# Mutating an antibody against a putative pre-16S rRNA nuclease

The target is a putative pre-16S rRNA nuclease from the Parcubacteria group.

Target sequence: MNLLAVDFGEKNIGLAFCDTEIKLPLSLESLRVETEEQALQEISETIKSRNIELAVFGLPLNFEFKETKQSQKTRDFAAKLEEKLGVKIYFINEVLSSLLASRLKESSKNTHSSSALLLLEDYLDKLEEQAK

Starting antibody Fv, with heavy and light chains each numbered sequentially: VH: EVKLVESGGGLVQPGGSLKLSCAASGITFSKSWMSWVRQTPEKRLEWVAYISPKGGRTYYPDTVKGRFTISRDNAKNSLYLQMSSLRSEDTAMYYCARADPGANNNPVFDVWGAGTTVTVSS VL: DIQMTQSPSSLSASLGGKVTITCKASQDILLFVAWYQHKPGKGPRLLIQYINELMPDIPSRFTGSGSGRDYSFSISNLEPEDIAIYYCLQDLKHSTFGGGTQLEIK

Predicted structure:
Amino acid sequence: MNLLAVDFGEKNIGLAFCDTEIKLPLSLESLRVETEEQALQEISETIKSRNIELAVFGLPLNFEFKETKQSQKTRDFAAKLEEKLGVKIYFINEVLSSLLASRLKESSKNTHSSSALLLLEDYLDKLEEQAK
Amino acid sequence: EVKLVESGGGLVQPGGSLKLSCAASGITFSKSWMSWVRQTPEKRLEWVAYISPKGGRTYYPDTVKGRFTISRDNAKNSLYLQMSSLRSEDTAMYYCARADPGANNNPVFDVWGAGTTVTVSS
Amino acid sequence: DIQMTQSPSSLSASLGGKVTITCKASQDILLFVAWYQHKPGKGPRLLIQYINELMPDIPSRFTGSGSGRDYSFSISNLEPEDIAIYYCLQDLKHSTFGGGTQLEIK
């Protein structure tokens, strides 16, 4: 099954890809967008061309596990994508991901695609944990 | 506080038509995927229609495709199922169900109505 | 469509005991499994979503596990109110239900 991880931002969007049978996550070229419509179109093209069946989004909740302005924007964008394509959406709470939270705190220079790769690695680790 | 109420069930003859309604309250209806799910007399649960929050995408299993039409009116917080060319196999309890994103969880059908009965009898 | 094969179709167990219900998917569903309880006269009740995430007010004696195509649901410390039909659901692609399991308590 083909997965896409999305680190959503207003102007810069990180992307990472994995085939769950191969389990080798890859960073994709980050998107620089001027509008949400451009972001929606470019991500839609990636989903179609790579036969993506599940899109994984990071949710930047606060430390009380409540919505932020950015987490609500992420949900709104993901909802538009789901409406347009019918692709399954899954959200990862970035505060609960110990690996993602640790790496985000350590580096201010992380690219959006590096953050998308971390989201994907966290998701794959959960799948492997349940397999045991 | 969240409530889904189905209506419009009844007895119809084979080949007939029926329109089911579902009134939603206590939710942000326009942000939810909605579905009709039926329970057969054999106690099997089967989804029969699925609709996106804005109504741009609809899905049907082959068993009802071309005979059933799901629709929604977001201004009225209402979901509909137009059924036509009804068969005895369509006899079931029909449920309205919501899937809505949670803050920390990915949604499945988390809210259900009590159902409305459709009987197709020759 | 993804088929869910649920077994057994019926169970009988003693109060305070433990039961396990299984579902096998026709393909990998990536932990997108949910479990429902259905009692007469009411709509189905969601107990567990995404493999093992309990819904609010659902006691921890209800558990879910599994991976890939193979999933299990268990009820421990059985109580009389647990008499119901239980269903698995896959939610990866156009939600499909298992055939259901009728639980009886002797």

All structures and binding effects described here are computed predictions, not measurements.

## Step 1: heavy Ser52Arg/Pro53Tyr

Heavy Ser52 hydrogen-bonds to the target's helical Glu83, which heavy Pro53 only grazes. Would the Ser52Arg/Pro53Tyr variant bind more weakly or more strongly than the parent sequence, the best design so far?

Prediction: Far more weakly, most likely.

No reliable binding arrangement emerges. Arginine complements glutamate in charge but may be too bulky for the serine's place. The parent sequence stays.

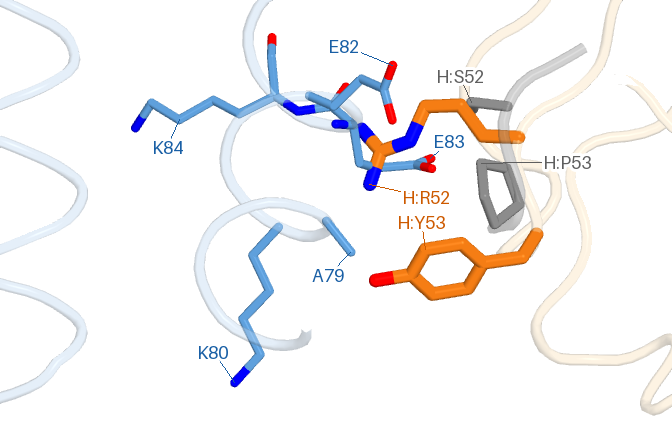
Heavy Ser52Arg/Pro53Tyr near target Glu82, Glu83 and Lys84, with old side chains gray, new ones orange and target residues blue. Each close-up shows one of several predicted models, with close polar atoms joined by dashes; the description keeps to bonds found in a majority of the models.

## Step 2: heavy Arg57Lys/Asn104Ile

Heavy Arg57 lies along target residues Glu83 to Gly86, hydrogen-bonding to the backbone of Glu83 and Lys84. Heavy Asn104 brushes target Arg75. Does Arg57Lys/Asn104Ile improve recognition of the target?

Prediction: No, recognition is essentially unaffected.

Lys57 rests against Glu83 alone, and Ile104 skims Glu82. The arginine's wider contacts appear dispensable. Neither mutation is kept.

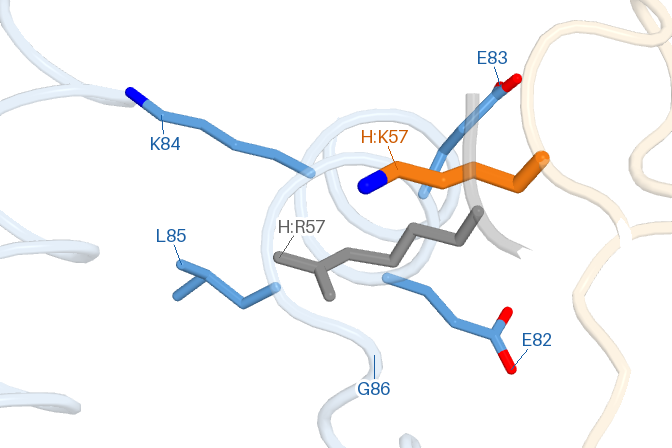
Heavy Arg57Lys beside target Glu83, Lys84, Leu85 and Gly86.

## Step 3: heavy Trp33Tyr/light Tyr50Ser

Heavy Trp33 touches and hydrogen-bonds to target Glu82, while light Tyr50 lies against target Tyr90 and Lys126. Would Trp33Tyr/Tyr50Ser tighten or loosen the grip?

Prediction: Loosen it greatly.

The complex cannot be modelled with confidence. Serine may be too short to reach Tyr90, though the heavy mutation could also contribute. Both are dropped.

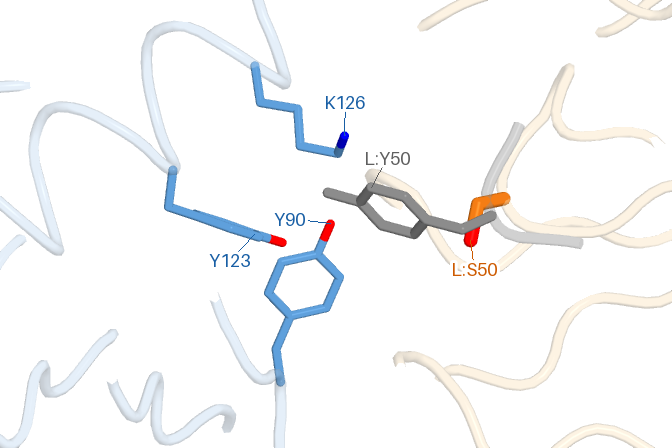
Light Tyr50Ser with target Tyr90, Tyr123 and Lys126.

## Step 4: heavy Arg57Gln/light Lys93Arg

Heavy Arg57 still spans target Glu83 to Gly86, and light Lys93 forms a salt bridge with target Glu53. Does Arg57Gln/Lys93Arg make a better or a worse binder?

Prediction: A better binder.

Gln57 keeps a hydrogen bond to the Lys84 backbone, while Arg93 hardly reaches Glu53. Light Tyr50 loses target Lys126, and light Ile51 loses Gln130. These thinner contacts do not explain the gain. The variant becomes the parent sequence.

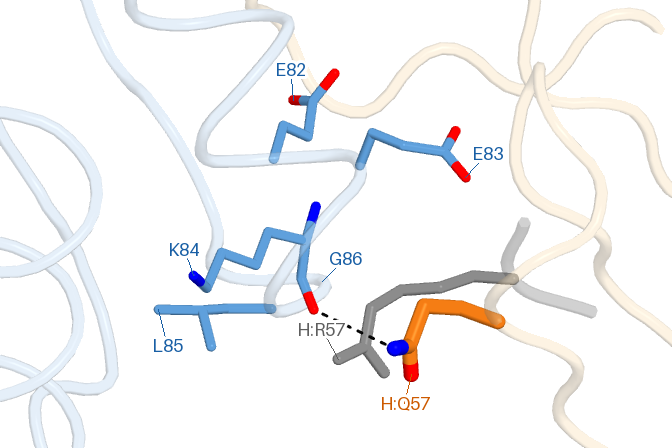
Heavy Arg57Gln beside target Glu83, Lys84, Leu85 and Gly86.

## Step 5: heavy Pro53Tyr/light Tyr50Arg

Heavy Pro53 scarcely meets target Glu83, and light Tyr50 rests on target Tyr90. Is the Pro53Tyr/Tyr50Arg variant a stronger binder?

Prediction: No, it binds about as well.

Tyr53 covers target Ala79 and Glu83, bonding to the latter through its backbone, and Arg50 still reaches Tyr90. Heavy Gly102 gains a hydrogen bond to Glu82 and light Leu30 gains one to Tyr123, but heavy Trp33 loses its bond to Glu82. Since Tyr53 is tolerated here, Ser52Arg is the likelier cause of the loss in step 1. The parent sequence stays.

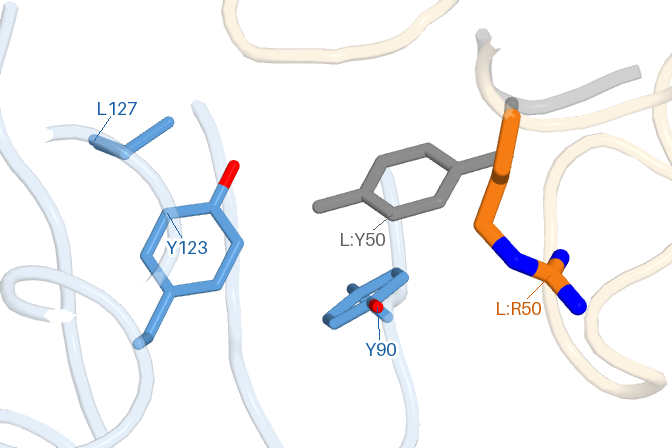
Light Tyr50Arg with target Tyr90, Tyr123 and Leu127.

## Step 6: heavy Ala103Gln/light Leu92Arg

Heavy Ala103 grazes target Arg75, and light Leu92 sits against target Met1. Would Ala103Gln/Leu92Arg outcompete the parent sequence?

Prediction: No, it would plausibly lose by a wide margin.

No dependable placement is found. Arginine may suit the nonpolar methionine poorly, but the two effects cannot be separated. Neither mutation is kept.

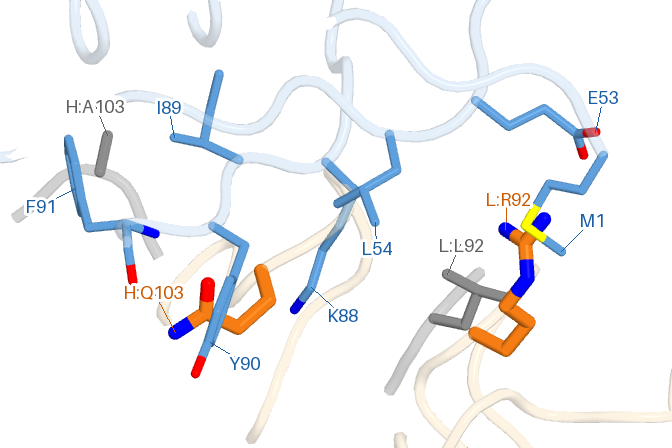
Light Leu92Arg and heavy Ala103Gln with target Met1, Lys88, Tyr90 and Phe91.

## Step 7: heavy Ala103Gly/Asn104Ser/Asn106Arg/light Phe32His

Heavy Ala103 and Asn104 brush target Arg75, and heavy Asn106 has no lasting partner. Light Phe32 nestles against the target's strand residues Leu54, Lys88 and Tyr90. Would this variant bind more weakly or more strongly?

Prediction: More strongly, most likely.

Gly103 and Ser104 stay at the edge of Arg75, while Arg106 forms a salt bridge with Glu82. His32 gives up Leu54 but hydrogen-bonds to Tyr123, which phenylalanine's ring cannot do. Light Leu31 and Tyr50 regain Lys126, and light Ile51 regains Gln130. The new polar pairings may help, though none is tested alone. All four mutations carry forward.

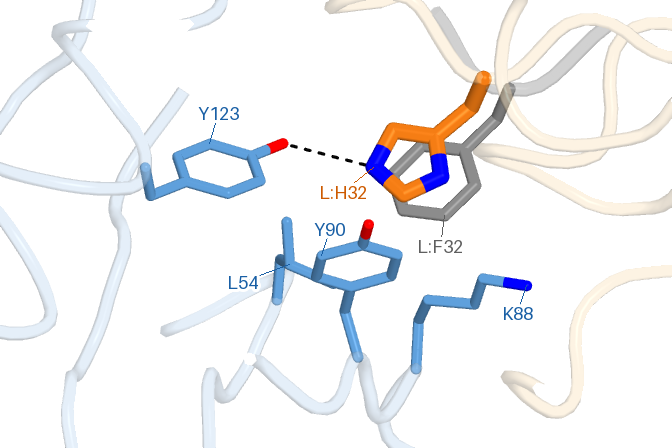
Light Phe32His among target Leu54, Lys88, Tyr90 and Tyr123.

## Step 8: heavy Asn105Val/light Leu31Asn

Heavy Asn105 touches target Tyr90 and Phe91, hydrogen-bonding to the Phe91 backbone. Light Leu31 lies on the target's last helix at Lys126, Leu127 and Gln130. Does Asn105Val/Leu31Asn improve recognition?

Prediction: No, recognition worsens sharply.

The model finds no trustworthy complex. Valine's side chain cannot hydrogen-bond, and asparagine is a poor partner for Leu127, so either could be responsible. Both are dropped.

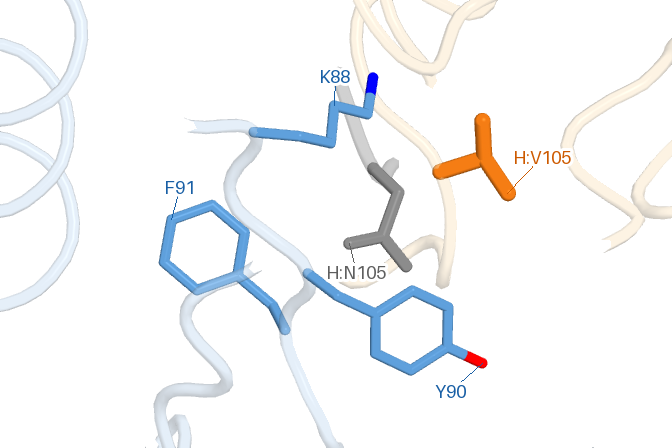
Heavy Asn105Val near target Lys88, Tyr90 and Phe91.

## Step 9: heavy Trp33Gly/Pro53Arg

Heavy Trp33 leans on and hydrogen-bonds to target Glu82, while heavy Pro53 just reaches Glu83. Would Trp33Gly/Pro53Arg tighten or loosen the grip?

Prediction: Tighten it.

Gly33 has no steady partner, but heavy Tyr50 takes over the bond to Glu82. Arg53 forms a salt bridge with target Asp76, covers Ala79 and bonds to Glu83 through its backbone. Heavy Gln57 also settles against Glu83. Removing the tryptophan may let neighbouring residues approach this acidic helix. The variant becomes the parent sequence.

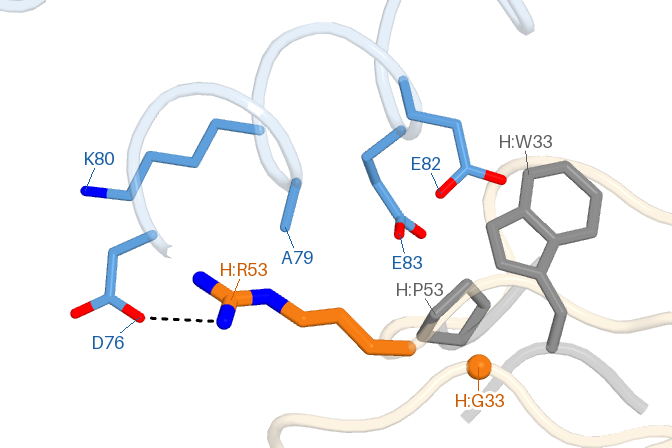
Heavy Pro53Arg and Trp33Gly with target Asp76, Ala79, Glu82 and Glu83.

## Step 10: heavy Tyr50Arg/Gly102Phe/Ser104Gly/light Asn52Lys

Heavy Tyr50 hydrogen-bonds to target Glu82, heavy Gly102 pairs backbone to backbone with Phe91, and heavy Ser104 bonds to Arg75 and the Asn93 backbone. Light Asn52 hydrogen-bonds to target Lys126. Do these four mutations make a better or a worse binder?

Prediction: A much worse binder.

The antibody shifts. Arg50 and Phe102 find no stable partners, Gly104 only skims the surface, and Lys52 moves to Gln130. Heavy Arg53 loses Asp76, heavy Gln57 trades Glu83 for Leu85, and heavy Asn105 picks up Phe91. Losing hydrogen bonds at all four sites probably outweighs the new contacts. The parent sequence stays.

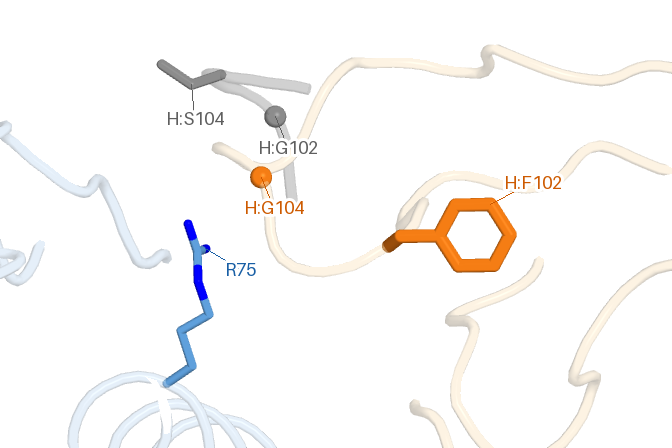
Heavy Ser104Gly and Gly102Phe with target Arg75.

## Step 11: heavy Arg106Tyr/light Tyr50Leu/Asn52Asp/Asp91Ser

Heavy Arg106 now sits against the like-charged target Arg75. Light Tyr50 touches target Tyr90 and Lys126, light Asn52 hydrogen-bonds to Lys126, and the backbone of light Asp91 bonds to Lys88. Is this variant a stronger binder?

Prediction: No, it is far weaker.

No convincing arrangement emerges, even with the like-charge pairing removed. As in step 3, a shorter residue at light 50 may fail to cover Tyr90, but three other mutations cloud that inference. None is kept.

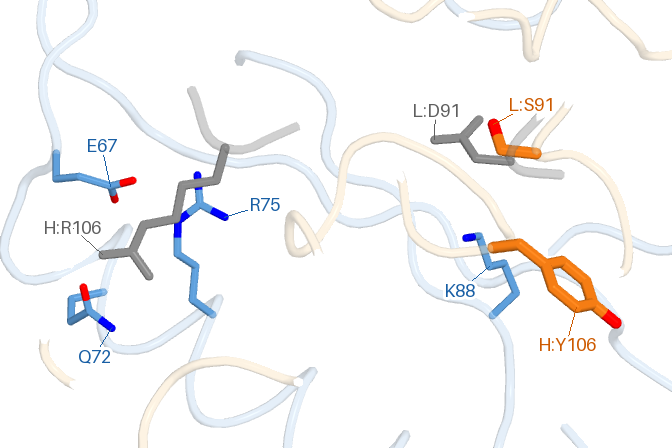
Heavy Arg106Tyr and light Asp91Ser with target Glu67, Gln72, Arg75 and Lys88.

## Step 12: heavy Gly102Arg/light Leu31Asn

Heavy Gly102 bonds to the backbone of target Phe91, and light Leu31 covers target Lys126, Leu127 and Gln130. Would Gly102Arg/Leu31Asn outcompete the parent sequence?

Prediction: No, it would plausibly fall far behind.

The binding geometry becomes uncertain. Leu31Asn accompanies a large loss for the second time, as does a bulky residue at heavy 102. The helix may need nonpolar cover, and the backbone pairing may need glycine's small size. Both mutations are dropped.

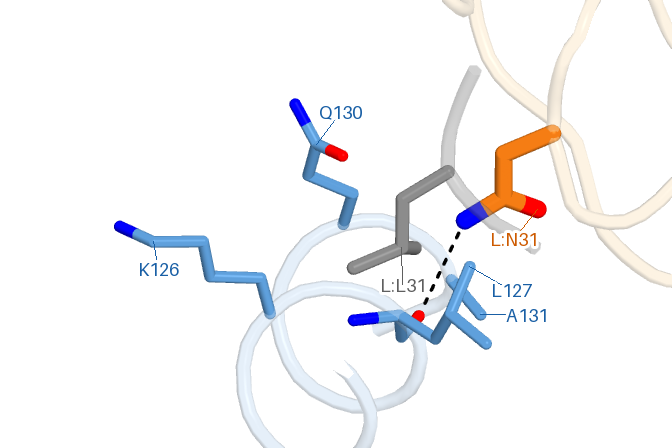
Light Leu31Asn beside target Lys126, Leu127, Gln130 and Ala131.

## Step 13: heavy Lys54Glu/Pro101Thr/Gly103Gln/light Leu31Lys

Heavy Lys54 touches target Glu83 and bonds to it through its backbone. Heavy Pro101 rests on target Ile89 and Phe91, heavy Gly103 grazes Tyr90 and Phe91, and light Leu31 covers Lys126, Leu127 and Gln130. Would this variant bind more weakly or more strongly?

Prediction: More weakly, most likely.

The antibody repositions. Glu54 keeps its bond but puts a negative charge beside Glu83, and Thr101 loses contact. Gln103's backbone bonds to Arg75, and Lys31 forms a salt bridge with Asp125. Heavy Arg53 leaves Asp76 and Ala79, and light Leu30 leaves Leu127. Repulsion and lost nonpolar contact probably outweigh the gains. The parent sequence stays.

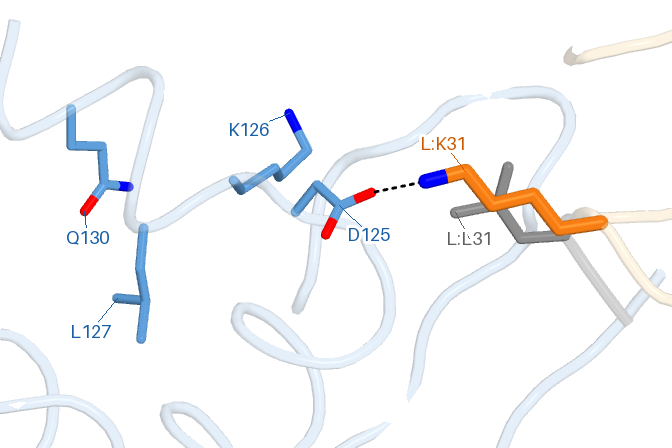
Light Leu31Lys with target Asp125, Lys126, Leu127 and Gln130.

## Step 14: heavy Arg53Leu/Thr58Ile

Heavy Arg53 pairs with target Asp76, covers Ala79 and bonds to Glu83 through its backbone. Heavy Thr58 has no regular partner. Does Arg53Leu/Thr58Ile improve recognition?

Prediction: Yes, recognition improves.

Leu53 keeps the Ala79 contact and the backbone bond, so the arginine's salt bridge appears unnecessary. Leucine may suit the small nonpolar alanine, though Ile58 could contribute without touching the target. Both mutations are kept.

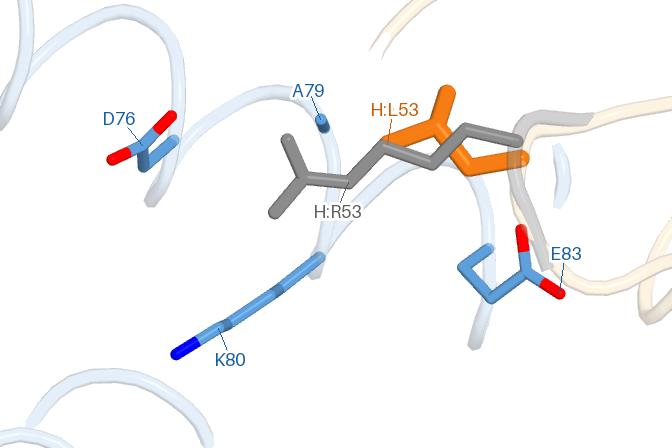
Heavy Arg53Leu with target Asp76, Ala79, Lys80 and Glu83.

## What the target wants from a binder

The best design combines steps 4, 7, 9 and 14. It has a confidently modelled interface and is predicted to bind far better than the starting antibody.

Final sequence: VH: EVKLVESGGGLVQPGGSLKLSCAASGITFSKSGMSWVRQTPEKRLEWVAYISLKGGQIYYPDTVKGRFTISRDNAKNSLYLQMSSLRSEDTAMYYCARADPGGSNRPVFDVWGAGTTVTVSS VL: DIQMTQSPSSLSASLGGKVTITCKASQDILLHVAWYQHKPGKGPRLLIQYINELMPDIPSRFTGSGSGRDYSFSISNLEPEDIAIYYCLQDLRHSTFGGGTQLEIK

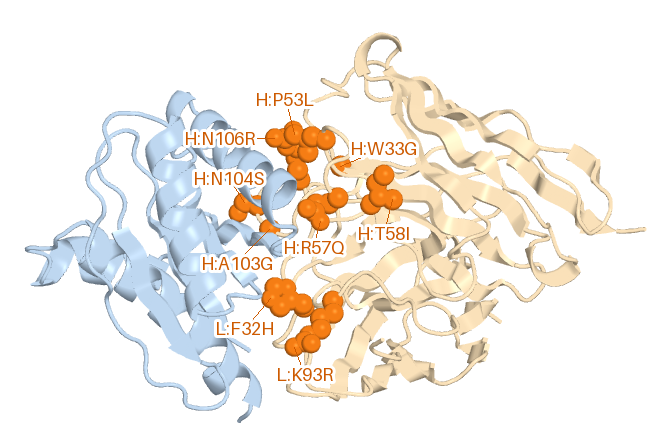
The final complex, with the target pale blue, the binder pale orange and side chains that differ from the start as orange spheres.

Along the target's acidic helix, the predictions favor hydrogen bonds from heavy Tyr50 to Glu82, and from heavy Ser52 and the backbone of heavy 53 to 56 to Glu83. Heavy Leu53 covers Ala79, Gln57 lies against Glu83, and Lys31 pairs with Asp76.

At the target's strand, they favor a compact heavy loop, with Pro101 against Ile89 and Phe91 and Gly102 bonded to the Phe91 backbone. Target Tyr90 appears to want a long or aromatic side chain at light 50, alongside light His32, which also bonds to Tyr123.

Elsewhere, they favor nonpolar light Leu30 and Leu31 over target Leu127 and light Leu92 on Met1. Light Asn52 and Glu53 give target Lys126 its polar partners.

The predictions disfavor bulk at heavy 52 or 102, negative charge at heavy 54, polar residues at light 31 and shorter residues at light 50. Adding charge for its own sake offers no dependable gain. Because every step changes several residues, each of these preferences remains an inference.